# Substitutions at the interface between a nanobody and a response regulator

## The starting design

The starting design was a 123-residue nanobody (VHH) modelled against a response regulator. All structures and effects described here were predicted by computation rather than measured, and real binding may differ.

Target sequence: MLKAVILDANAVARNLLTSVLNNGGHEVVGDANLAPASLARVIRLKPQIVCIDIGETNEEGLAIIDQLRRELPKALLFLVSAKIDATILQAAQQRGVHGFIVKPFNSVAVLTSIRNTILRIAKQQRAAAQPPADTQDSAALDNSSAPDAV

Starting nanobody sequence: DVQLVESGGGLVQAGGSLRLSCAASGFIDDILLMYWGRQAPGKGREWVSGILWDGGQTYYASSVKGRFTISRDNAKNTLYLQMNNLKPEDTALYYCATLTYSRRNGNRLPEYWGQGTQVTVSS

This is the structural model for those sequences.
């Protein structure tokens, strides 16, 4: 069972996700809005899981993701969002987001996403412990050019 | 390697329905999202609907919500888009795509694209 924090401007959303995670056997050790003092506080809790809703996916919100990746490099970071957009998901992944949680919350879907992310990262870590062939970051697809490639 | 092949497009009158299919051949590891996009003549690409591979949650652009339904058949590696109450503004090349998880900083995720299937809605 892992220690989690929830970062969301919406207190109702924080309470709902807290219930889902606690009932799923994770320990929510803190929740907060996205103010700088609140971020500093939850970072000091050294969580293993961070669930964050940045609201609009803009440069300000993505910079908070960058900060969390920098200050909590061992934590699994989940982007929480009411909207799915392939471009936004791709941008978040490139900044080191490990998984995704969508609103409205479905407890099975949330816990499945967390479990599968843990399993995927564990698989990647086992692969890196062997003589690795390709552990360097390399491949990217450019969405603006994809239909032209066909 | 991996191919995505769309089918089911055609000419239909406003108010009609079409069902698009996207058959995937080959193996796609670590899928994050499968989705439908579209591109109307002279316009940029517009995301239409997607399904998150983990948990199966579905999402729709506001312009199609309530009229379109995305689904999948994992046994056949096939993604579907049921389009009802079609409007002339739905006229576009519809394509399916797969977004996968990445391990590389600063790089885009591997992504696979189909060639697309044309949907034309006459008024």

Residues were numbered sequentially along each chain, not by an antibody scheme. The nanobody covered a largely hydrophobic patch formed by target Ile84, Ala86, Leu89, Phe100 and Val102. It did so with Leu32, Leu33 and Tyr35 of CDR1, framework Trp47, Leu52, Gln57 and Tyr59 of CDR2, and Leu99 and Tyr101 of CDR3. At the polar margins, binder Asp54 hydrogen-bonded to target Asn116, while binder Arg108 and Leu109 lay against target Gln90.

Each trial was made on, and compared with, the best design up to that point, termed the template.

## CDR1 and the end of CDR3

In trial 1, the D30E, L32F and L109I variant looked like a far worse binder than the template in the prediction. Binder Asp30 had made no stable contact, but Leu32 had rested on target Leu89 and Phe100. Binder Leu109 had lain against target Gln90 and Gln93, with a backbone hydrogen bond to the former. The variant could not be placed reliably. A larger ring or a β-branched side chain may have fitted poorly, although no substitution was tested alone.

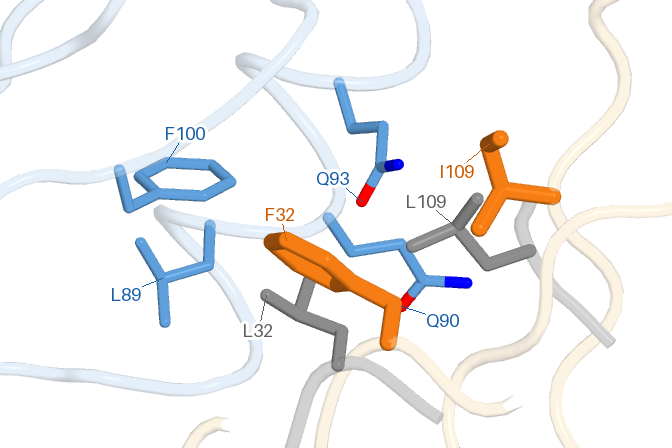
Binder substitutions L109I and L32F with target Leu89, Gln90, Gln93 and Phe100, showing old side chains in gray, new ones in orange and target residues in blue. Here and below, any dashes link polar atoms that lie close in one sampled model; the text goes by what most predictions agree on, which may be fewer bonds.

In trial 2, weaker binding was computed for Y35L. Binder Tyr35 had contacted target Ala86, and with leucine the binding mode became uncertain. The shorter side chain may have left unfilled space beside the small alanine.

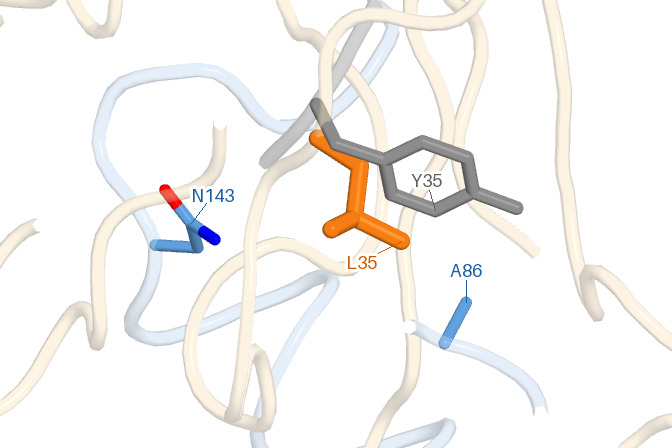
Binder substitution Y35L with target Ala86 and Asn143.

Trial 3 modified the binder through P110Q, and its predicted affinity rose. Neither residue made a lasting contact with the target, but the nanobody shifted. Binder Asp54 gained packing against target Thr112 and Ser113, and the backbone of binder Asn107 bonded to target Gln93. Binder Leu32 and Leu33 left target Leu89, and binder Leu109 lost its bond to target Gln90. Removing proline's backbone constraint may have let CDR3 settle differently. P110Q was carried forward.

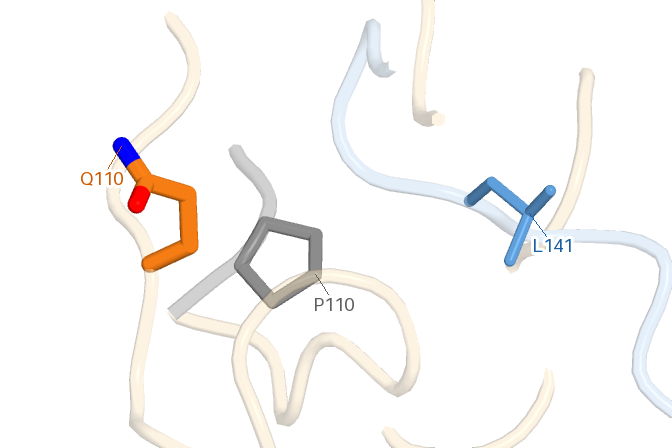
Binder substitution P110Q with target Leu141.

## CDR2 and CDR3 along the target helices

For D54I, Y59L and R104E in trial 4, the predicted verdict was far worse. Binder Asp54 had contacted target Thr112 and Ser113 and hydrogen-bonded to Asn116, while binder Tyr59 had covered target Ile84 and Val102. Binder Arg104 had no regular partner. No dependable complex emerged. An isoleucine side chain cannot hydrogen-bond to that polar helix face and leucine offers less surface than tyrosine, so either change may have contributed.

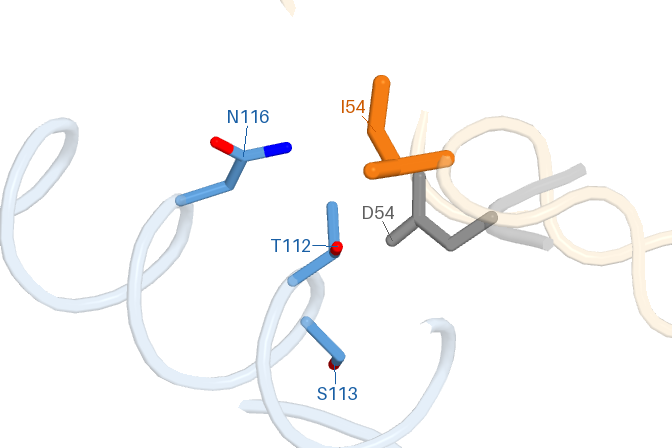
Binder substitution D54I with target Thr112, Ser113 and Asn116.

Trial 5 suggested that T58I, G106P and R108S would make the binder more potent than the template in modelled binding. Binder Ile58 grazed target Val102, where threonine had made no stable contact. Binder Pro106 formed a backbone hydrogen bond to target Gln93, whereas glycine had only brushed target Gln124. Binder Ser108 kept arginine's marginal contact with target Gln93 but not Gln94.

The nanobody shifted again. Its Leu33 moved from target Ile84 to Leu89, its Trp47 reached target Asp85, and its Asp54 bonded to target Ser113, although its Leu52 left target Val102. Added hydrophobicity in CDR2 or a stiffer CDR3 could have helped, but this trial did not separate them. All three substitutions entered the template.

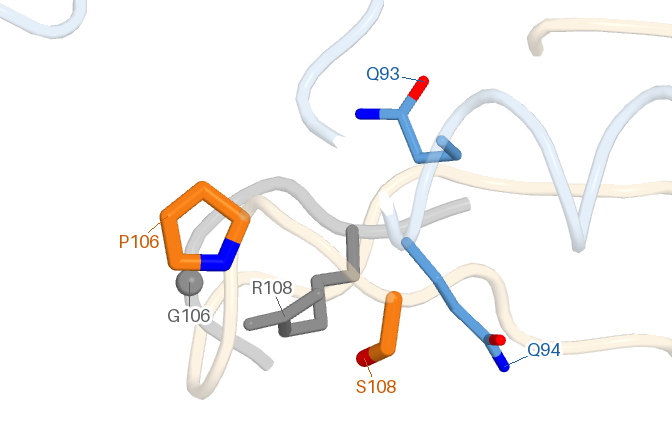
Binder substitutions G106P and R108S with target Gln93 and Gln94.

With N107S in trial 6, recognition of the target was expected to deteriorate. Binder Asn107 had shared a backbone-to-backbone hydrogen bond with target Gln94, whereas serine only skimmed target Gln93 and Gln94. Binder Gly55 also lost its backbone bond to target Ser113. Because the bond at position 107 used main-chain atoms, asparagine probably helped by positioning the loop.

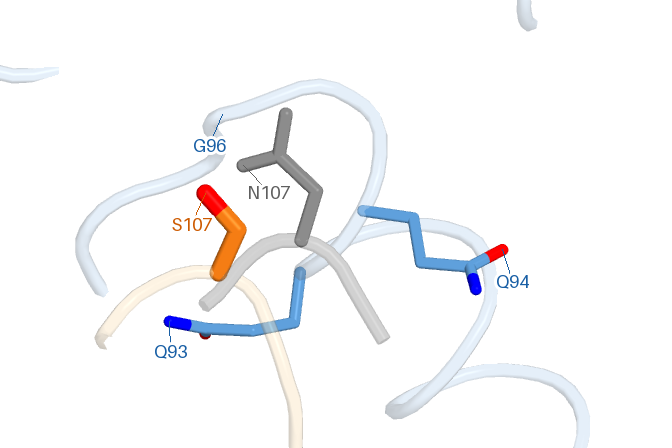
Binder substitution N107S with target Gln93, Gln94 and Gly96.

## Around the target strand

In trial 7, the modelled Q57N variant appeared to be a much poorer binder than the template. Binder Gln57 had hydrogen-bonded to the backbone of target Phe100 and Val102 and to target Ser113, while packing among target Ile101, Val102, Ala109 and Val110. Asparagine retained only packing against Val102, and binder Asp54 traded its bond to target Ser113 for one to Asn116. The same amide on a chain one methylene shorter apparently could not reach the strand backbone.

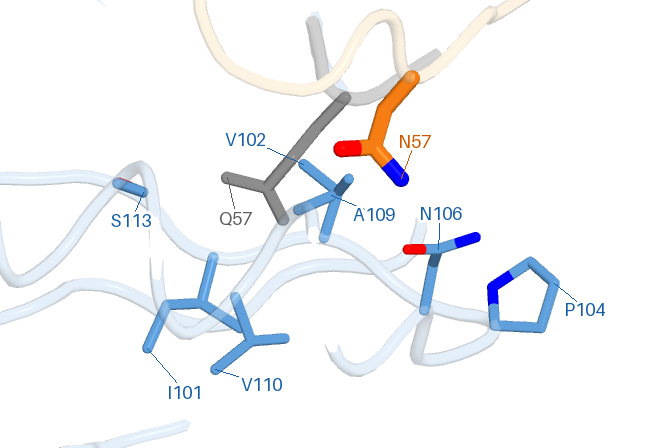
Binder substitution Q57N with target residues including Ile101, Val102, Ala109, Val110 and Ser113.

Computation for L33N, L52T and N107D in trial 8 gave far weaker binding. Binder Leu33 had contacted target Leu89, binder Leu52 had contacted target Ile84 and Phe100, and binder Asn107 had bonded to the backbone of target Gln94. The variant had no well-defined position on the target. Polar replacements for both leucines plausibly suited the hydrophobic patch poorly, though the new charge in CDR3 may also have mattered.

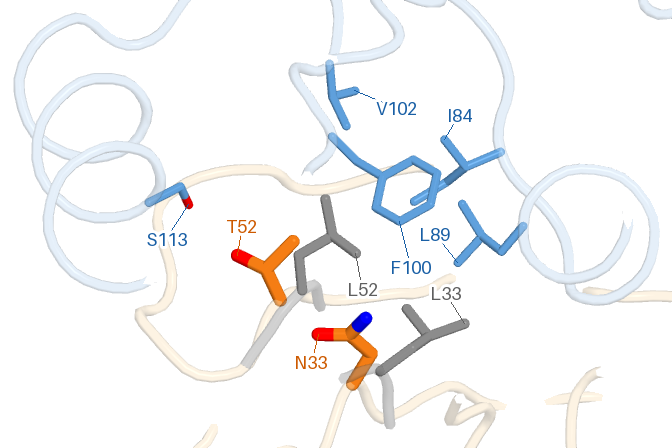
Binder substitutions L52T and L33N, with the variant laid onto the template's pose, beside target Ile84, Leu89, Phe100, Val102 and Ser113.

Trial 9 altered the binder through Q57V, and its predicted affinity fell sharply. Valine kept none of glutamine's contacts with the target strand or the adjoining helix. The nanobody moved, bringing its Ile58 onto target Ile84 and Val102 and breaking the bond between its Asp54 and target Ser113. Together with Q57N, this suggested that the site required both length and hydrogen-bonding ability.

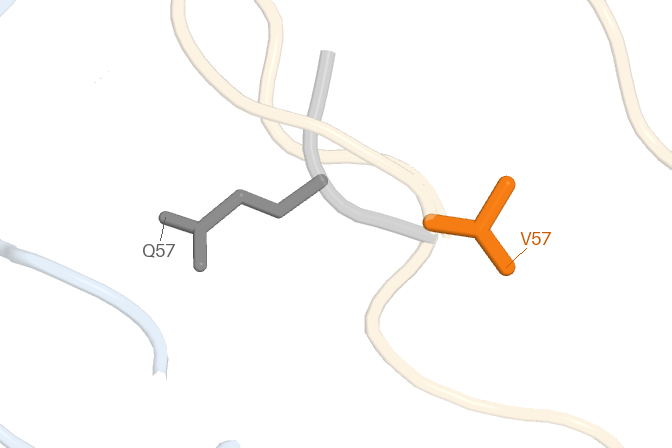
Binder substitution Q57V, with the old binder laid onto the new pose.

For G56R in trial 10, the computed call was worse. Binder Gly56 had lightly touched target Ala109, and arginine found no stable partner. Binder Gly55 lost its backbone bond to target Ser113, and binder Gln57 lost contact with target Val110. A side chain here may have distorted the CDR2 turn.

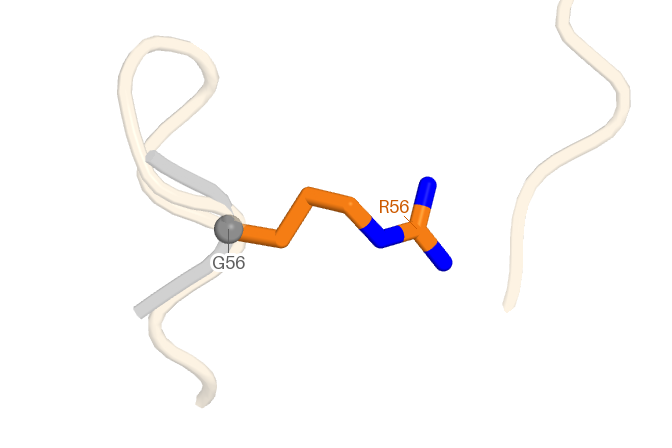
Binder substitution G56R in close-up.

## The base of CDR3 and the flank of CDR2

In trial 11, Q110V was predicted to render the binder more potent than the template. Like glutamine, valine had no persistent contact with the target, but binder Leu52 regained packing against target Val102. Direct contacts did not explain the result. Valine's preference for an extended backbone may have supported the base of CDR3 better than glutamine or proline did. This variant became the template.

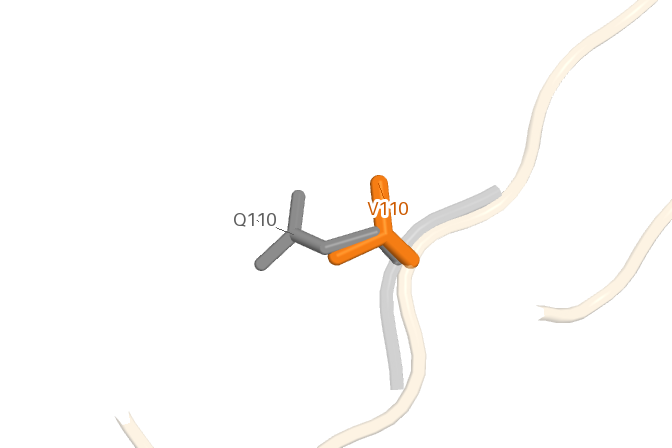
Binder substitution Q110V in close-up.

When L99P was made in trial 12, predicted recognition deteriorated severely. Binder Leu99 had sat against target Ala86 and Leu89, and the proline variant could not be positioned with confidence. Proline has less reach and no backbone NH, so it may have disrupted both this packing and the start of CDR3.

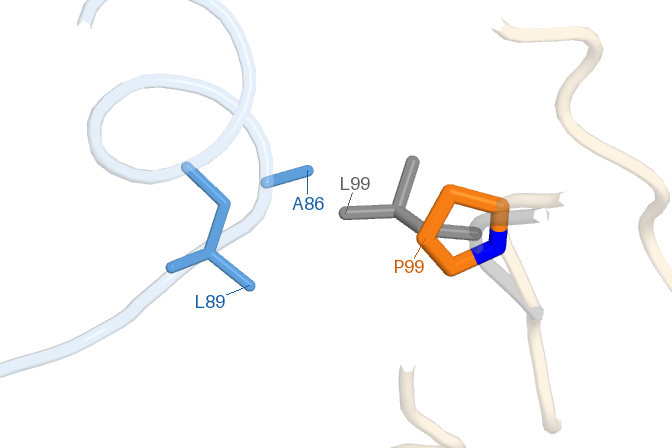
Binder substitution L99P, with the variant laid onto the template's pose, beside target Ala86 and Leu89.

In trial 13, the I58F, L109S and E111I variant looked like a worse binder than the template when modelled. Binder Phe58, like isoleucine, only grazed target Val102. Binder Ser109 kept the backbone bond to target Gln90 and added hydrogen bonding to Gln93, but lacked leucine's packing against target Leu89, Gln90 and Gln93. Binder Ile111 met target Gln90, whereas glutamate had brushed target Ala86. Binder Pro106 and Asn107 lost their bonds to target Gln93 and Gln94. The new contacts seemingly did not offset these losses, though no single substitution could be blamed.

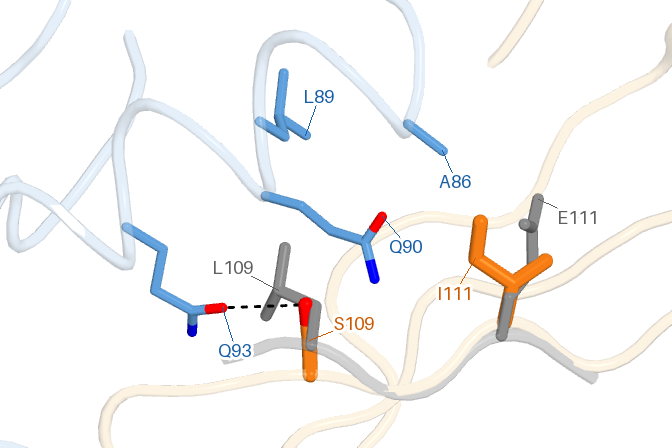
Binder substitutions L109S and E111I with target Ala86, Leu89, Gln90 and Gln93.

Much weaker binding was computed for I28T, I58T and R104A in trial 14. Binder positions 28 and 104 had no stable contact before or after, and position 58 lost its light touch on target Val102. Elsewhere, binder Leu52 left target Phe100, and binder Asp54 exchanged its bond to target Ser113 and its backbone bond to target Asn116 for a side-chain bond to Asn116. The effect therefore seemed largely indirect.

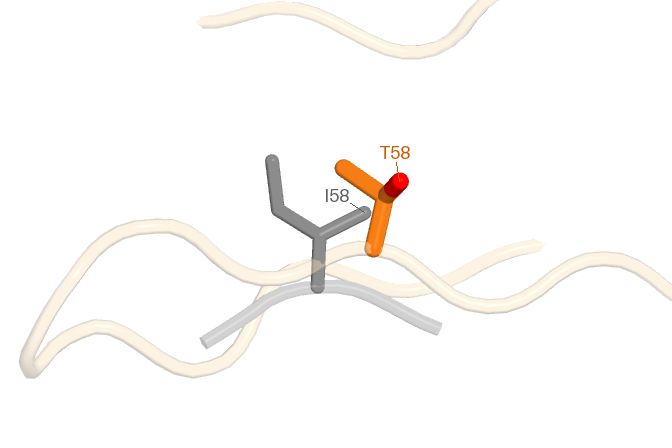
Binder substitution I58T in the trial 14 variant.

Trial 15 changed the binder through I58T alone, and its predicted affinity dropped steeply. The same rearrangement of binder Leu52 and Asp54 appeared, so this substitution was sufficient for a large loss. Despite its marginal contact with target Val102, isoleucine may have held CDR2 in a productive position that the smaller, polar threonine did not maintain.

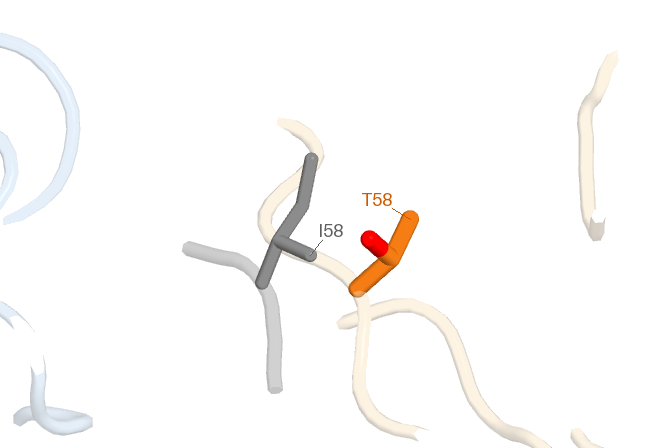
Binder substitution I58T in the trial 15 variant.

## The loop tips and the hydrophobic centre

For N107G in trial 16, the prediction was far worse. Binder Asn107 had packed against target Gln94 and bonded to its backbone, while glycine made only glancing contact with target Gln93 and Gln94. Binder Pro106 also lost its bond to target Gln93. As with serine, the loop probably lacked asparagine's support, and glycine's flexibility may have added to the cost.

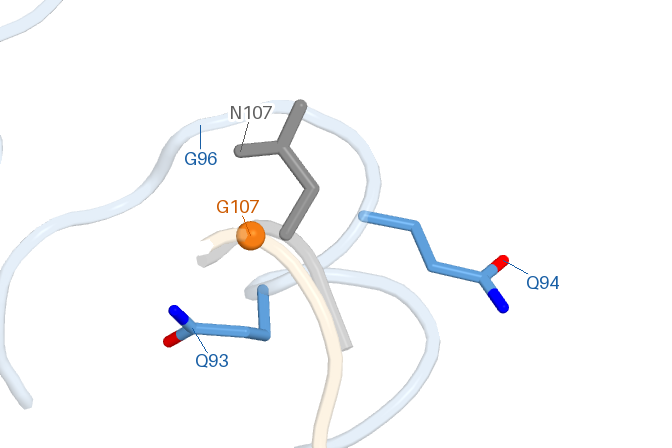
Binder substitution N107G with target Gln93, Gln94 and Gly96.

In trial 17, L52W was expected to leave the binder much less potent than the template. Binder Leu52 had fitted against target Phe100 and Val102, whereas tryptophan contacted target Ile84, Leu89 and Val102 in a shifted complex. Binder Leu33 left target Leu89, binder Trp47 left target Asp85, and binder Asp54 lost its bond to target Ser113. Although hydrophobic, the indole was probably too bulky to preserve the surrounding fit.

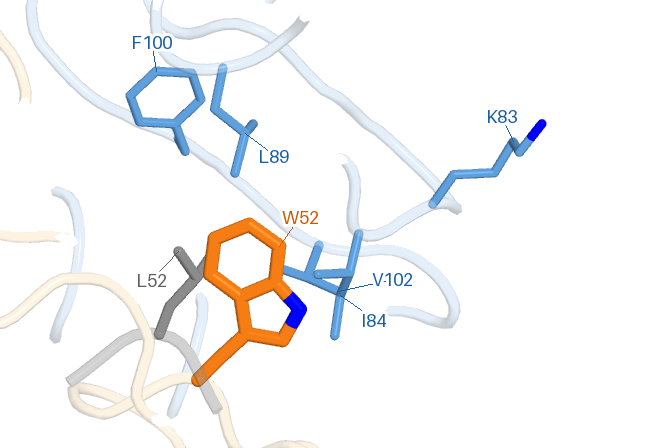
Binder substitution L52W with target Lys83, Ile84, Leu89, Phe100 and Val102.

With G55S in trial 18, modelled recognition of the target declined. Binder Gly55 had made a backbone hydrogen bond to target Ser113, against which serine merely packed. Binder Asp54 also lost its hold on Ser113, and binder Gln57 left target Val110. This turn may have needed glycine's small size or backbone freedom to approach the helix.

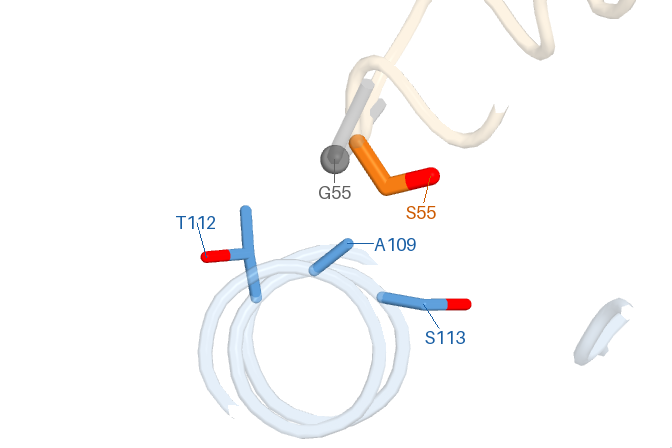
Binder substitution G55S with target Ala109, Thr112 and Ser113.

## The interface as a whole

The best design in the series was that of trial 11, which carried T58I, G106P, R108S and P110V relative to the start. It ranked far above the starting design, and its interface was predicted with confidence.

Final nanobody sequence: DVQLVESGGGLVQAGGSLRLSCAASGFIDDILLMYWGRQAPGKGREWVSGILWDGGQIYYASSVKGRFTISRDNAKNTLYLQMNNLKPEDTALYYCATLTYSRRNPNSLVEYWGQGTQVTVSS

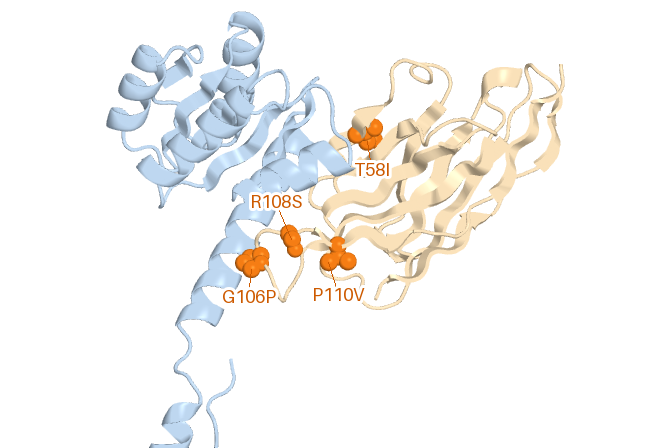
The whole final complex, with the target in pale blue, the binder in pale orange and side chains that differ from the start as orange spheres.

The predictions favored a binder that covered the target's hydrophobic patch with leucines at positions 32, 33, 52, 99 and 109, flanked by aromatic Trp47 and Tyr59, and that retained Tyr35. Of these, only positions 35, 52 and 99 were tested singly. In CDR2, they favored Gln57 reaching the backbone of target Phe100 and Val102, glycines at binder positions 55 and 56, and hydrophobic Ile58. Binder Asp54 bonded to target Ser113 in the best design and repeatedly lost that bond in poorer variants.

In CDR3, the favored arrangement placed the backbones of binder Pro106, Asn107 and Leu109 against target Gln93, Gln94 and Gln90, respectively, with binder Tyr101 bonded to target Arg120. At binder position 110, valine was preferred to glutamine and glutamine to proline, although none made a stable contact. The changes to avoid in the binder were shorter side chains at 57 or 107, a bulky ring at 52, threonine at 58, proline at 99, and added side chains in the glycine turn of CDR2.